# Fitting a nanobody to an EF-Tu/EF1A C-terminal domain protein

A glutamate sits on one of this target's beta strands, with an arginine, a glutamine and several hydrophobic side chains on the strands around it. The target is a Micrococcales protein containing a translation elongation factor EF-Tu/EF1A C-terminal domain, and the binder is a nanobody.

The target sequence: MAFGPRDARIRFLTAHEGGRETTPVSGVRSQIELGDFQTSCIVESADGRAELPLGQNVEVQITVLFEEWAGAAFMEAQNVRLYEGAKLVATGTFLDVQSRRADGPSATR

The starting nanobody: QVQLVESGGGLVQAEGSLRLSCLVSGDISNVVFMGWYRQAPGKQREFVARIWYNGKIVYADSVRGRFTISKDNSKKTLYLQMGSLQPEDTAVYYCRLRNYDDYWGQGTQVTVSS

Predicted complex (target, then binder):
């Protein structure tokens, strides 16, 4: 089962920053950090470009795959941290976070 | 598993219209999105339109307002209605289906003459 897509602005870290060695294509699979665990996601460019440039802010759409219990944590998340194995490869924020009180009702563990 | 077959391509004059179809065979449960991409000679393949499992639709800026993506789940078919076609729309158009795996059709040629 899939959850999302959610709009996000993220930046893939450069190889010098410890990120990917190569530019990912749109649709790359990654692991998104949700509290104490990670789950599989798909990252698609929002503007139709074929690649997601390293070192630049890009707008993407993120979908979590196959983890029903993780769906609630994903829909409540405000920040994006993407991993490939132990390597942090991207950081950013979701763009569809409502600005009501800026607190989200419960970001508790 | 999943196979995609595009049809509906052809030669059309500028400002004309064309409807592409993509017939899906195989299991369509767990589809995350389907979409259309195109590749002109000597260029990289580029995104055209995407429809997500929840109905959200995204278009490339170059086709917004001229193209319409839709699907018919009962017929297992994805459509691309193309209007106001220009010579720059000339390309091979590919259907894509994403679930855990990534599936592509073999493409259908669209040629827009001036």

Every structure and outcome here is computed, and none has been measured. Residues are numbered sequentially along each chain, without an antibody numbering scheme. Each candidate carries one mutation and is compared with the parent sequence, the best design up to that point.

## Arg98Asp

What happens if the nanobody's Arg98, in CDR3, becomes aspartate? The starting design has no reliable placement on the target, so the arginine has no contacts to describe. The candidate scores below the parent sequence and is dropped. It has no reliable placement either, which leaves the result without a structural explanation.

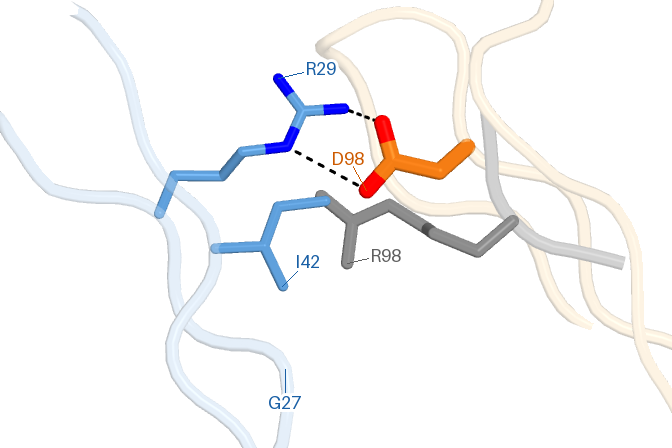
Arg98Asp near target Gly27, Arg29 and Ile42, with the old side chain in gray, the new one in orange and target residues in blue. The close-ups each come from a single predicted structure, whose polar contacts are dashed; the text counts only contacts that most of the models share.

## Tyr100Trp

How does tryptophan fare in place of CDR3's Tyr100, whose partners are likewise unknown? The mutation is predicted to improve binding, and this candidate becomes the parent sequence.

The complex now takes a definite shape. Trp100 makes a backbone hydrogen bond with the target's Arg29 and rests against Arg29, Ser40, Ile42, Leu65 and Phe66. Its broad indole ring probably anchors the loop by covering this largely hydrophobic patch.

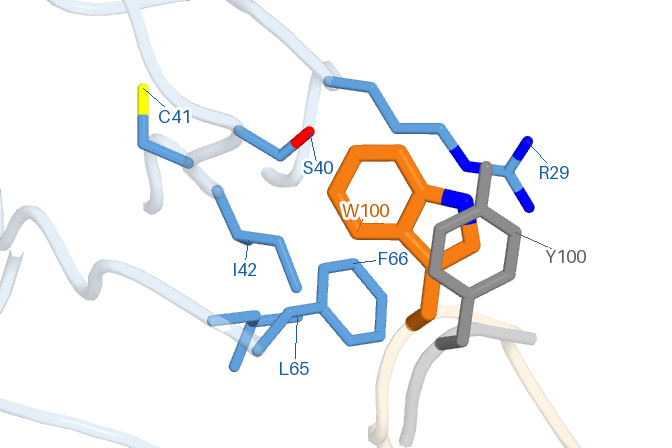
Tyr100Trp with target Arg29, Ser40, Cys41, Ile42, Leu65 and Phe66.

## Arg98Thr

Arg98 now hydrogen bonds to the backbone of the target's Gly27 and lies against Gly27 and Ile42, close to the like charge of target Arg29. What does a neutral threonine do here? The modelled interaction gets much weaker, and Arg98 stays.

The candidate no longer docks convincingly. Threonine is presumably too short to replace arginine's contacts, a loss that seems to outweigh any relief from repulsion.

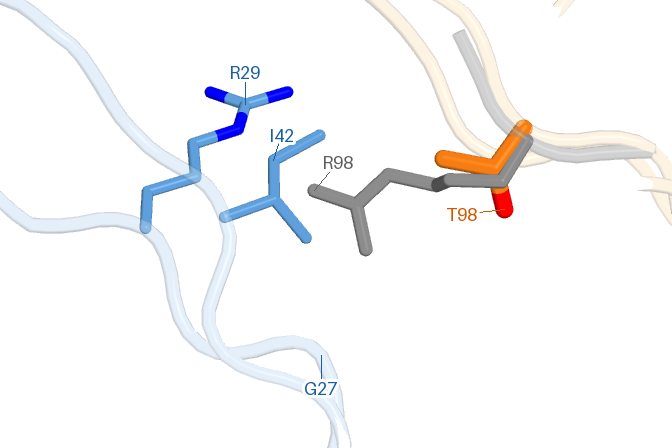
Arg98Thr laid onto the parent's pose, beside target Gly27, Arg29 and Ile42.

## Trp100Val

What if valine replaces Trp100 on the target patch running from Arg29 to Leu65 and Phe66? The change is computed to be unfavorable and is set aside. No dependable binding mode remains. Valine is hydrophobic too, so the patch apparently needs breadth as well as a greasy surface.

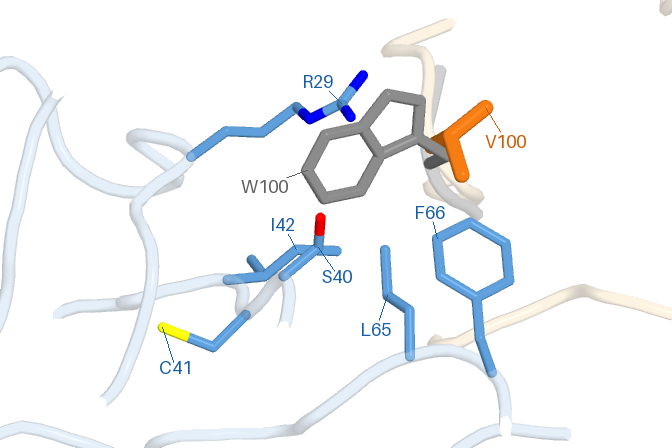
Trp100Val with target Arg29, Ser40, Cys41, Ile42, Leu65 and Phe66.

## Trp52Tyr

In CDR2, Trp52 touches the target's Pro5, Glu44 and Gln61, and hydrogen bonds to Gln61. How does tyrosine compare? It comes out far ahead in the prediction, and Tyr52 joins Trp100 in the parent sequence.

Tyrosine keeps the packing on Pro5 and Gln61 and the hydrogen bond, but no longer touches Glu44. The contacts alone do not explain so large a gain. Perhaps the slimmer ring fits more comfortably and leaves room around the glutamate.

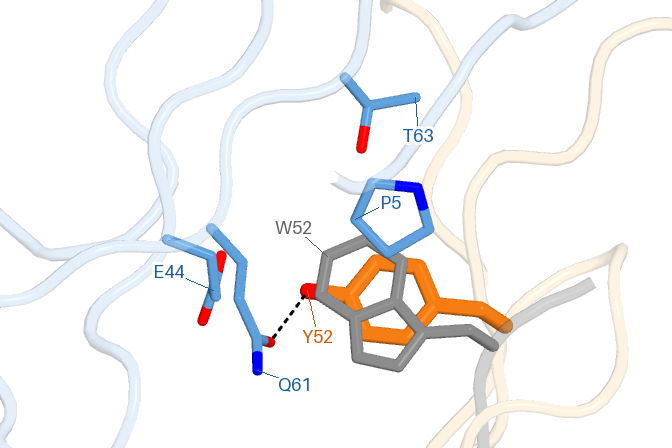
Trp52Tyr with target Pro5, Glu44, Gln61 and Thr63.

## Trp100Tyr

With Tyr52 present, what comes of returning position 100 to tyrosine? Trp100 still spans the target's Arg29, Ser40, Ile42, Leu65 and Phe66. The reversal scores below the parent sequence, so tryptophan remains.

Tyrosine keeps the backbone hydrogen bond to Arg29 and adds another bond to that residue, but it misses Ser40 and Ile42. Elsewhere, the nanobody's Asn30 loses its hydrogen bond to target Met1, Val32 leaves target Leu65, and Asp101 loses its salt bridge with target Arg29. The larger ring seems to help seat the surrounding loops.

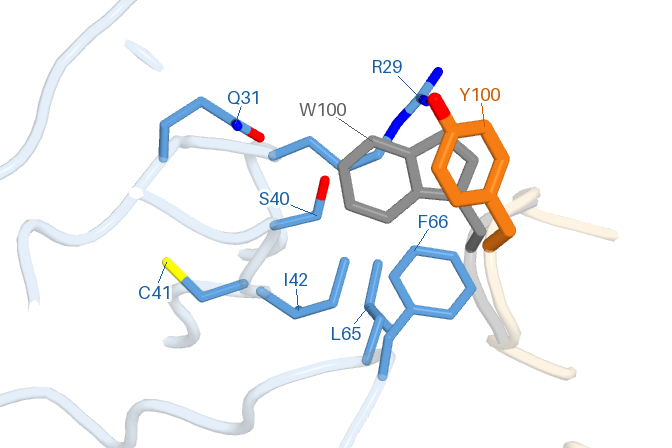
Trp100Tyr with target Arg29, Gln31, Ser40, Cys41, Ile42, Leu65 and Phe66.

## Phe33Ile

Phe33, in CDR1, leans on the target's Glu44. What is the effect of isoleucine? It is predicted to impair binding and is not kept.

Isoleucine still touches Glu44, and the nanobody's Val32 gains contact with target Ala2, but Asn30 loses its bond to the backbone of target Met1. Trading a flat ring for a branched chain may nudge CDR1 out of position.

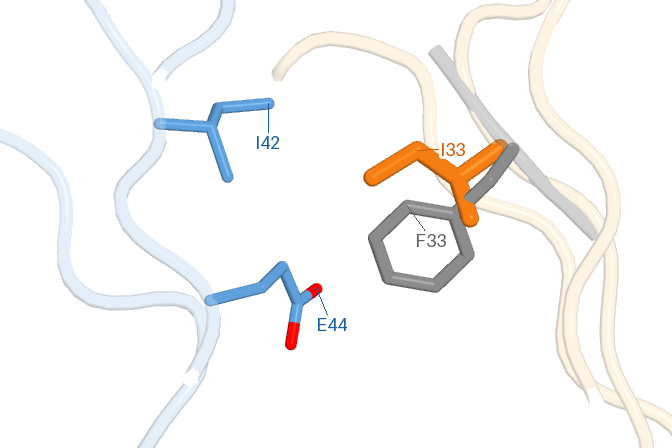
Phe33Ile with target Ile42 and Glu44.

## Tyr52Val

Tyr52 sits against the target's Pro5 and Gln61, with a hydrogen bond to the latter. Where does valine leave the design? Far behind in the prediction, so the parent sequence is unchanged. The nanobody has no clear position on the target, plausibly because valine offers neither a ring for the proline nor a polar group for the glutamine.

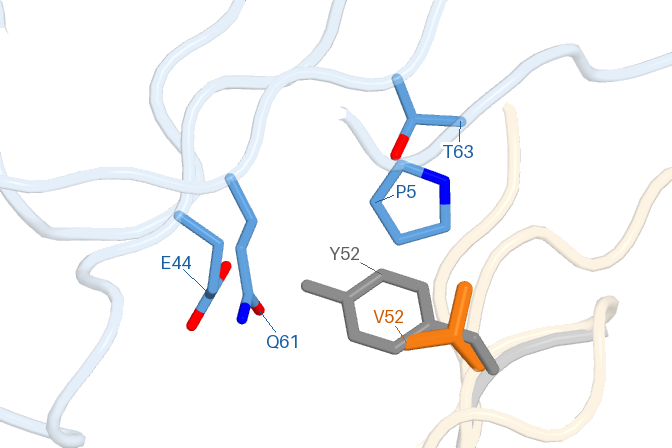
Tyr52Val laid onto the parent's pose, beside target Pro5, Glu44, Gln61 and Thr63.

## Tyr53Trp

Next door in CDR2, Tyr53 packs against the target's Ala2 and Gly4 and hydrogen bonds to the backbone of both. What does tryptophan make of this spot? The candidate scores far below the parent sequence and is discarded.

Tryptophan touches only Ala2, the hydrogen bonds vanish, and the nanobody shifts. Asn30, Val32 and Trp100 lose their respective contacts with target Met1, Leu65 and Ile42. Tyrosine's hydroxyl and narrower ring likely keep the target's N-terminal loop aligned with the rest of the interface.

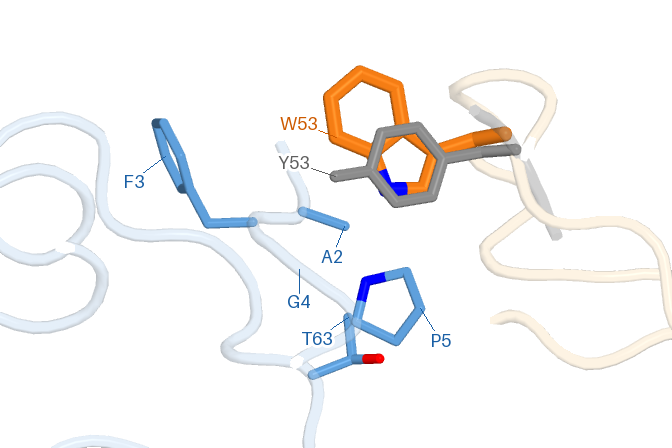
Tyr53Trp with target Ala2, Phe3, Gly4, Pro5 and Thr63.

## Arg50Ser

CDR2's Arg50 lies against the target's Glu44 and forms a salt bridge with it, while hydrogen bonding to Gln61 and the backbone of Ser45. How does serine do instead? The mutation is computed to be strongly unfavorable, and arginine is retained. The complex cannot be placed with confidence. Short, uncharged serine probably cannot tie those target residues together.

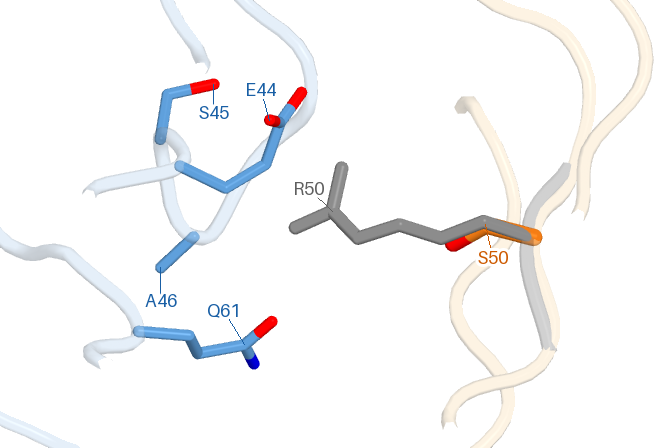
Arg50Ser laid onto the parent's pose, beside target Glu44, Ser45, Ala46 and Gln61.

## Lys56Arg

Lys56, also in CDR2, touches the target's Pro5 and makes a salt bridge with Asp7. Does the choice of positive side chain matter? With arginine the modelled interaction gets stronger, and Arg56 enters the parent sequence alongside Tyr52 and Trp100.

The salt bridge survives, while the packing moves from Pro5 to Gln61. Arginine's flat guanidinium group may be better able to engage the aspartate while the side chain rests on the glutamine.

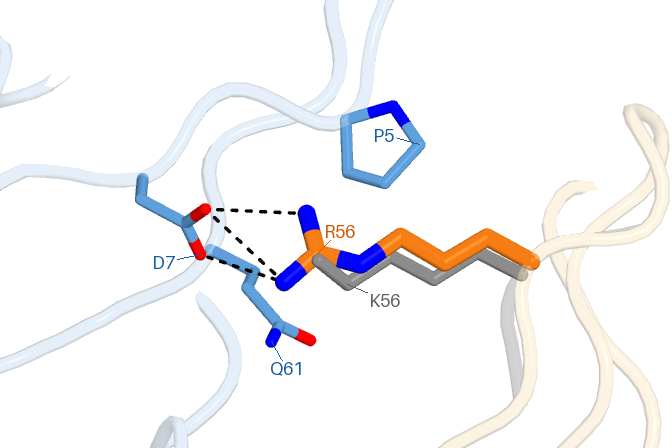
Lys56Arg with target Pro5, Asp7 and Gln61.

## Tyr52Trp

Tyr52 still contacts the target's Pro5 and hydrogen bonds to Gln61. How does tryptophan behave here now that Arg56 is present? It scores far below the parent sequence, and tyrosine stays.

Tryptophan again touches Pro5, Glu44 and Gln61, this time without the hydrogen bond. It had that bond in the earlier comparison and still trailed tyrosine, so the fit of the bulkier ring is the more consistent suspect.

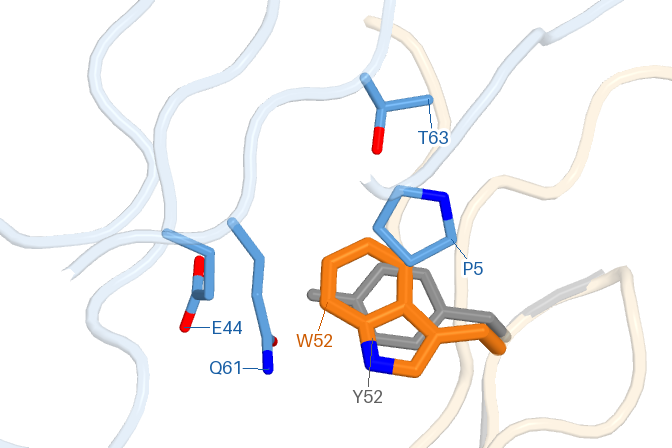
Tyr52Trp with target Pro5, Glu44, Gln61 and Thr63.

## Arg56Ser

What follows when serine replaces Arg56, which pairs with the target's Asp7 and rests on Gln61? The candidate comes out behind in the prediction and is not carried forward. Serine makes no lasting contact with the target, presumably for lack of reach and charge, although the nanobody stays docked.

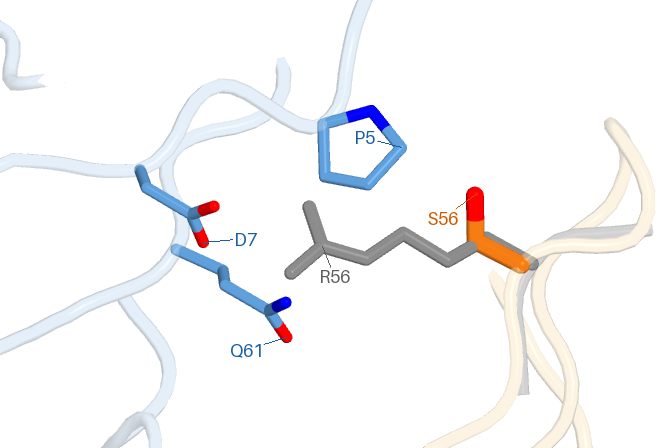
Arg56Ser with target Pro5, Asp7 and Gln61.

## Tyr52Asp

Tyr52 offers a ring to the target's Pro5 and a hydrogen bond to Gln61. What about aspartate, which is also polar? It is predicted to impair binding severely, so Tyr52 is kept. No trustworthy arrangement of the complex emerges. Like valine, aspartate lacks the ring, and its negative charge may also sit badly near target Glu44.

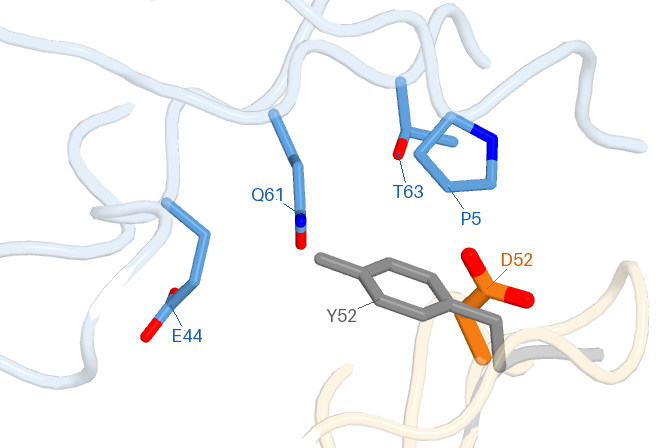
Tyr52Asp laid onto the parent's pose, beside target Pro5, Glu44, Gln61 and Thr63.

## Arg50His

How does histidine manage in place of Arg50, the link between the target's Glu44, Ser45 and Gln61? The modelled interaction becomes far weaker, and the parent sequence stands. As with serine, the docking turns uncertain. Histidine can form hydrogen bonds, but it is shorter and mostly neutral at physiological pH, which suggests this position needs length and charge.

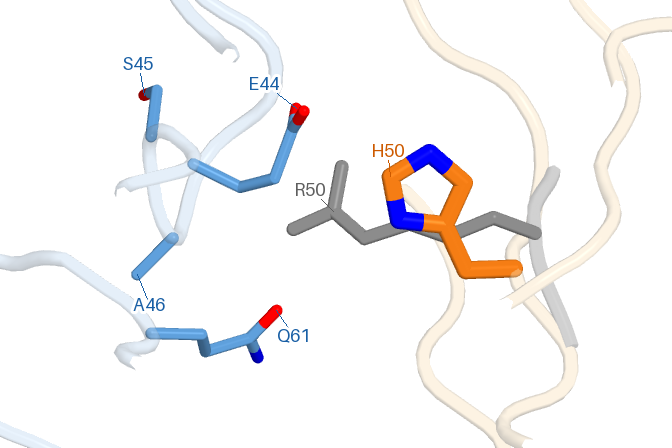
Arg50His with target Glu44, Ser45, Ala46 and Gln61.

## Trp100Gln

Trp100 covers the target's Arg29, Ser40, Ile42, Leu65 and Phe66. What does flexible, polar glutamine do on that surface? The swap is computed to be highly unfavorable and is rejected.

Glutamine only grazes Arg29 and Leu65. The nanobody's Val32 also comes off Leu65, and Asp101 loses its salt bridge with Arg29. Together with valine and tyrosine, this points to broad aromatic coverage as the likely requirement.

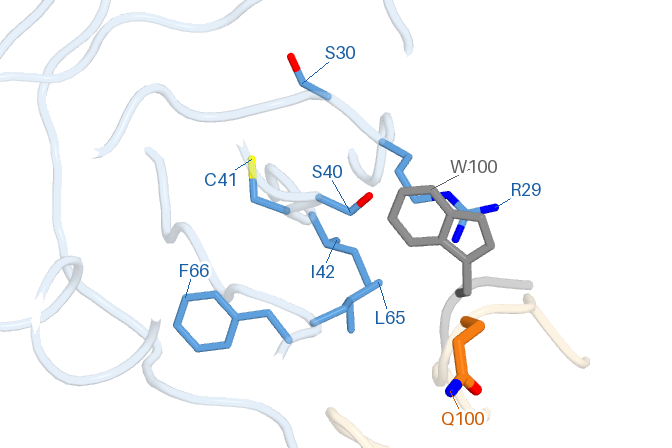
Trp100Gln with target Arg29, Ser30, Ser40, Cys41, Ile42, Leu65 and Phe66.

## Arg56Ile

What if hydrophobic isoleucine takes over from Arg56, partner to the target's Asp7 and Gln61? The candidate scores below the parent sequence, which keeps its arginine. Isoleucine settles against Pro5, as lysine did, but forms no salt bridge. That packing apparently does not make up for the lost contacts.

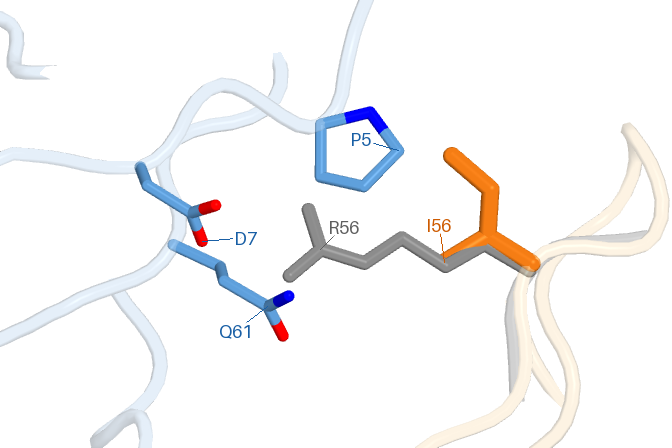
Arg56Ile with target Pro5, Asp7 and Gln61.

## Arg96Ser

At the base of CDR3, Arg96 forms its own salt bridge with the target's Glu44. What happens with serine there? The candidate falls far behind in the prediction, and Arg96 stays. A well-defined complex is lost even though Arg50 is still present, suggesting that the glutamate is best held by both arginines.

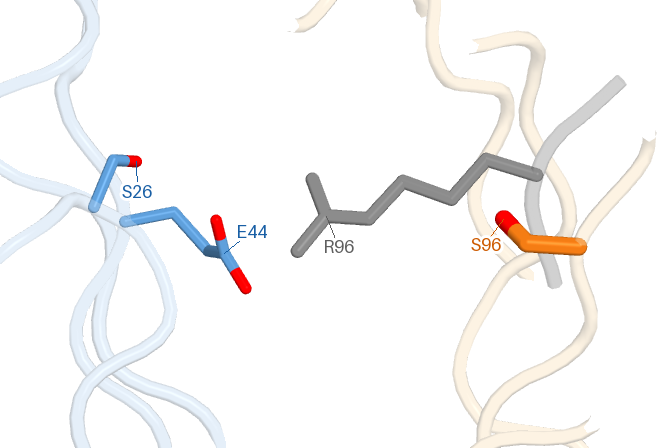
Arg96Ser with target Ser26 and Glu44.

## The resulting design

The best design overall carries Tyr100Trp, Trp52Tyr and Lys56Arg. It scores far above the starting nanobody and has a confidently predicted interface.

Its sequence: QVQLVESGGGLVQAEGSLRLSCLVSGDISNVVFMGWYRQAPGKQREFVARIYYNGRIVYADSVRGRFTISKDNSKKTLYLQMGSLQPEDTAVYYCRLRNWDDYWGQGTQVTVSS

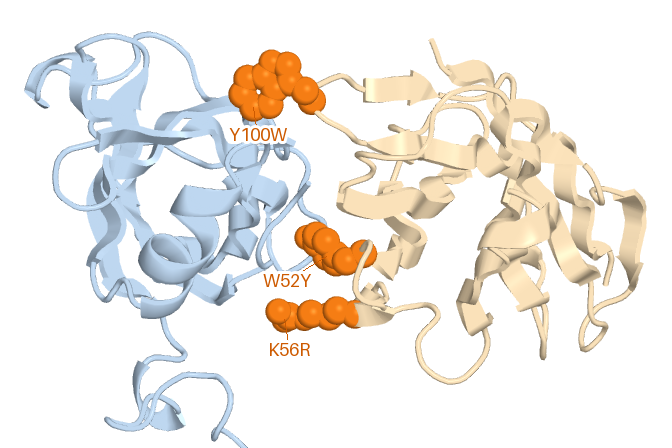
The whole final complex, with the target in pale blue, the nanobody in pale orange and the side chains that differ from the start as orange spheres.

## What this target wants from a binder

The predictions favor long, positive side chains facing the target's acidic residues. Nanobody Arg50 and Arg96 both engage Glu44, and the replacements tried at either carry a large computed cost. Arg56 pairs with Asp7, where neutral substitutes cost less. Arg98 is also favored for its reach to target Gly27 and Ile42, despite the nearby charge of Arg29.

They also favor aromatic rings matched to each spot. Tryptophan at nanobody position 100 covers the target patch formed by Arg29, Ser40, Ile42, Leu65 and Phe66. Tyrosine at 52 fits against Pro5 and Gln61, tyrosine at 53 bonds to the backbone of Ala2 and Gly4, and phenylalanine at 33 rests on Glu44. The nanobody's Asn30, Val32, Phe47, Asn54 and Asp101 add supporting contacts, but no candidate tests them.

In these models, the changes to avoid are shortening or neutralizing the arginines, replacing the rings with small or non-aromatic side chains, and adding bulk indiscriminately. Tryptophan comes out ahead of tyrosine at position 100 and far behind it at 52 and 53.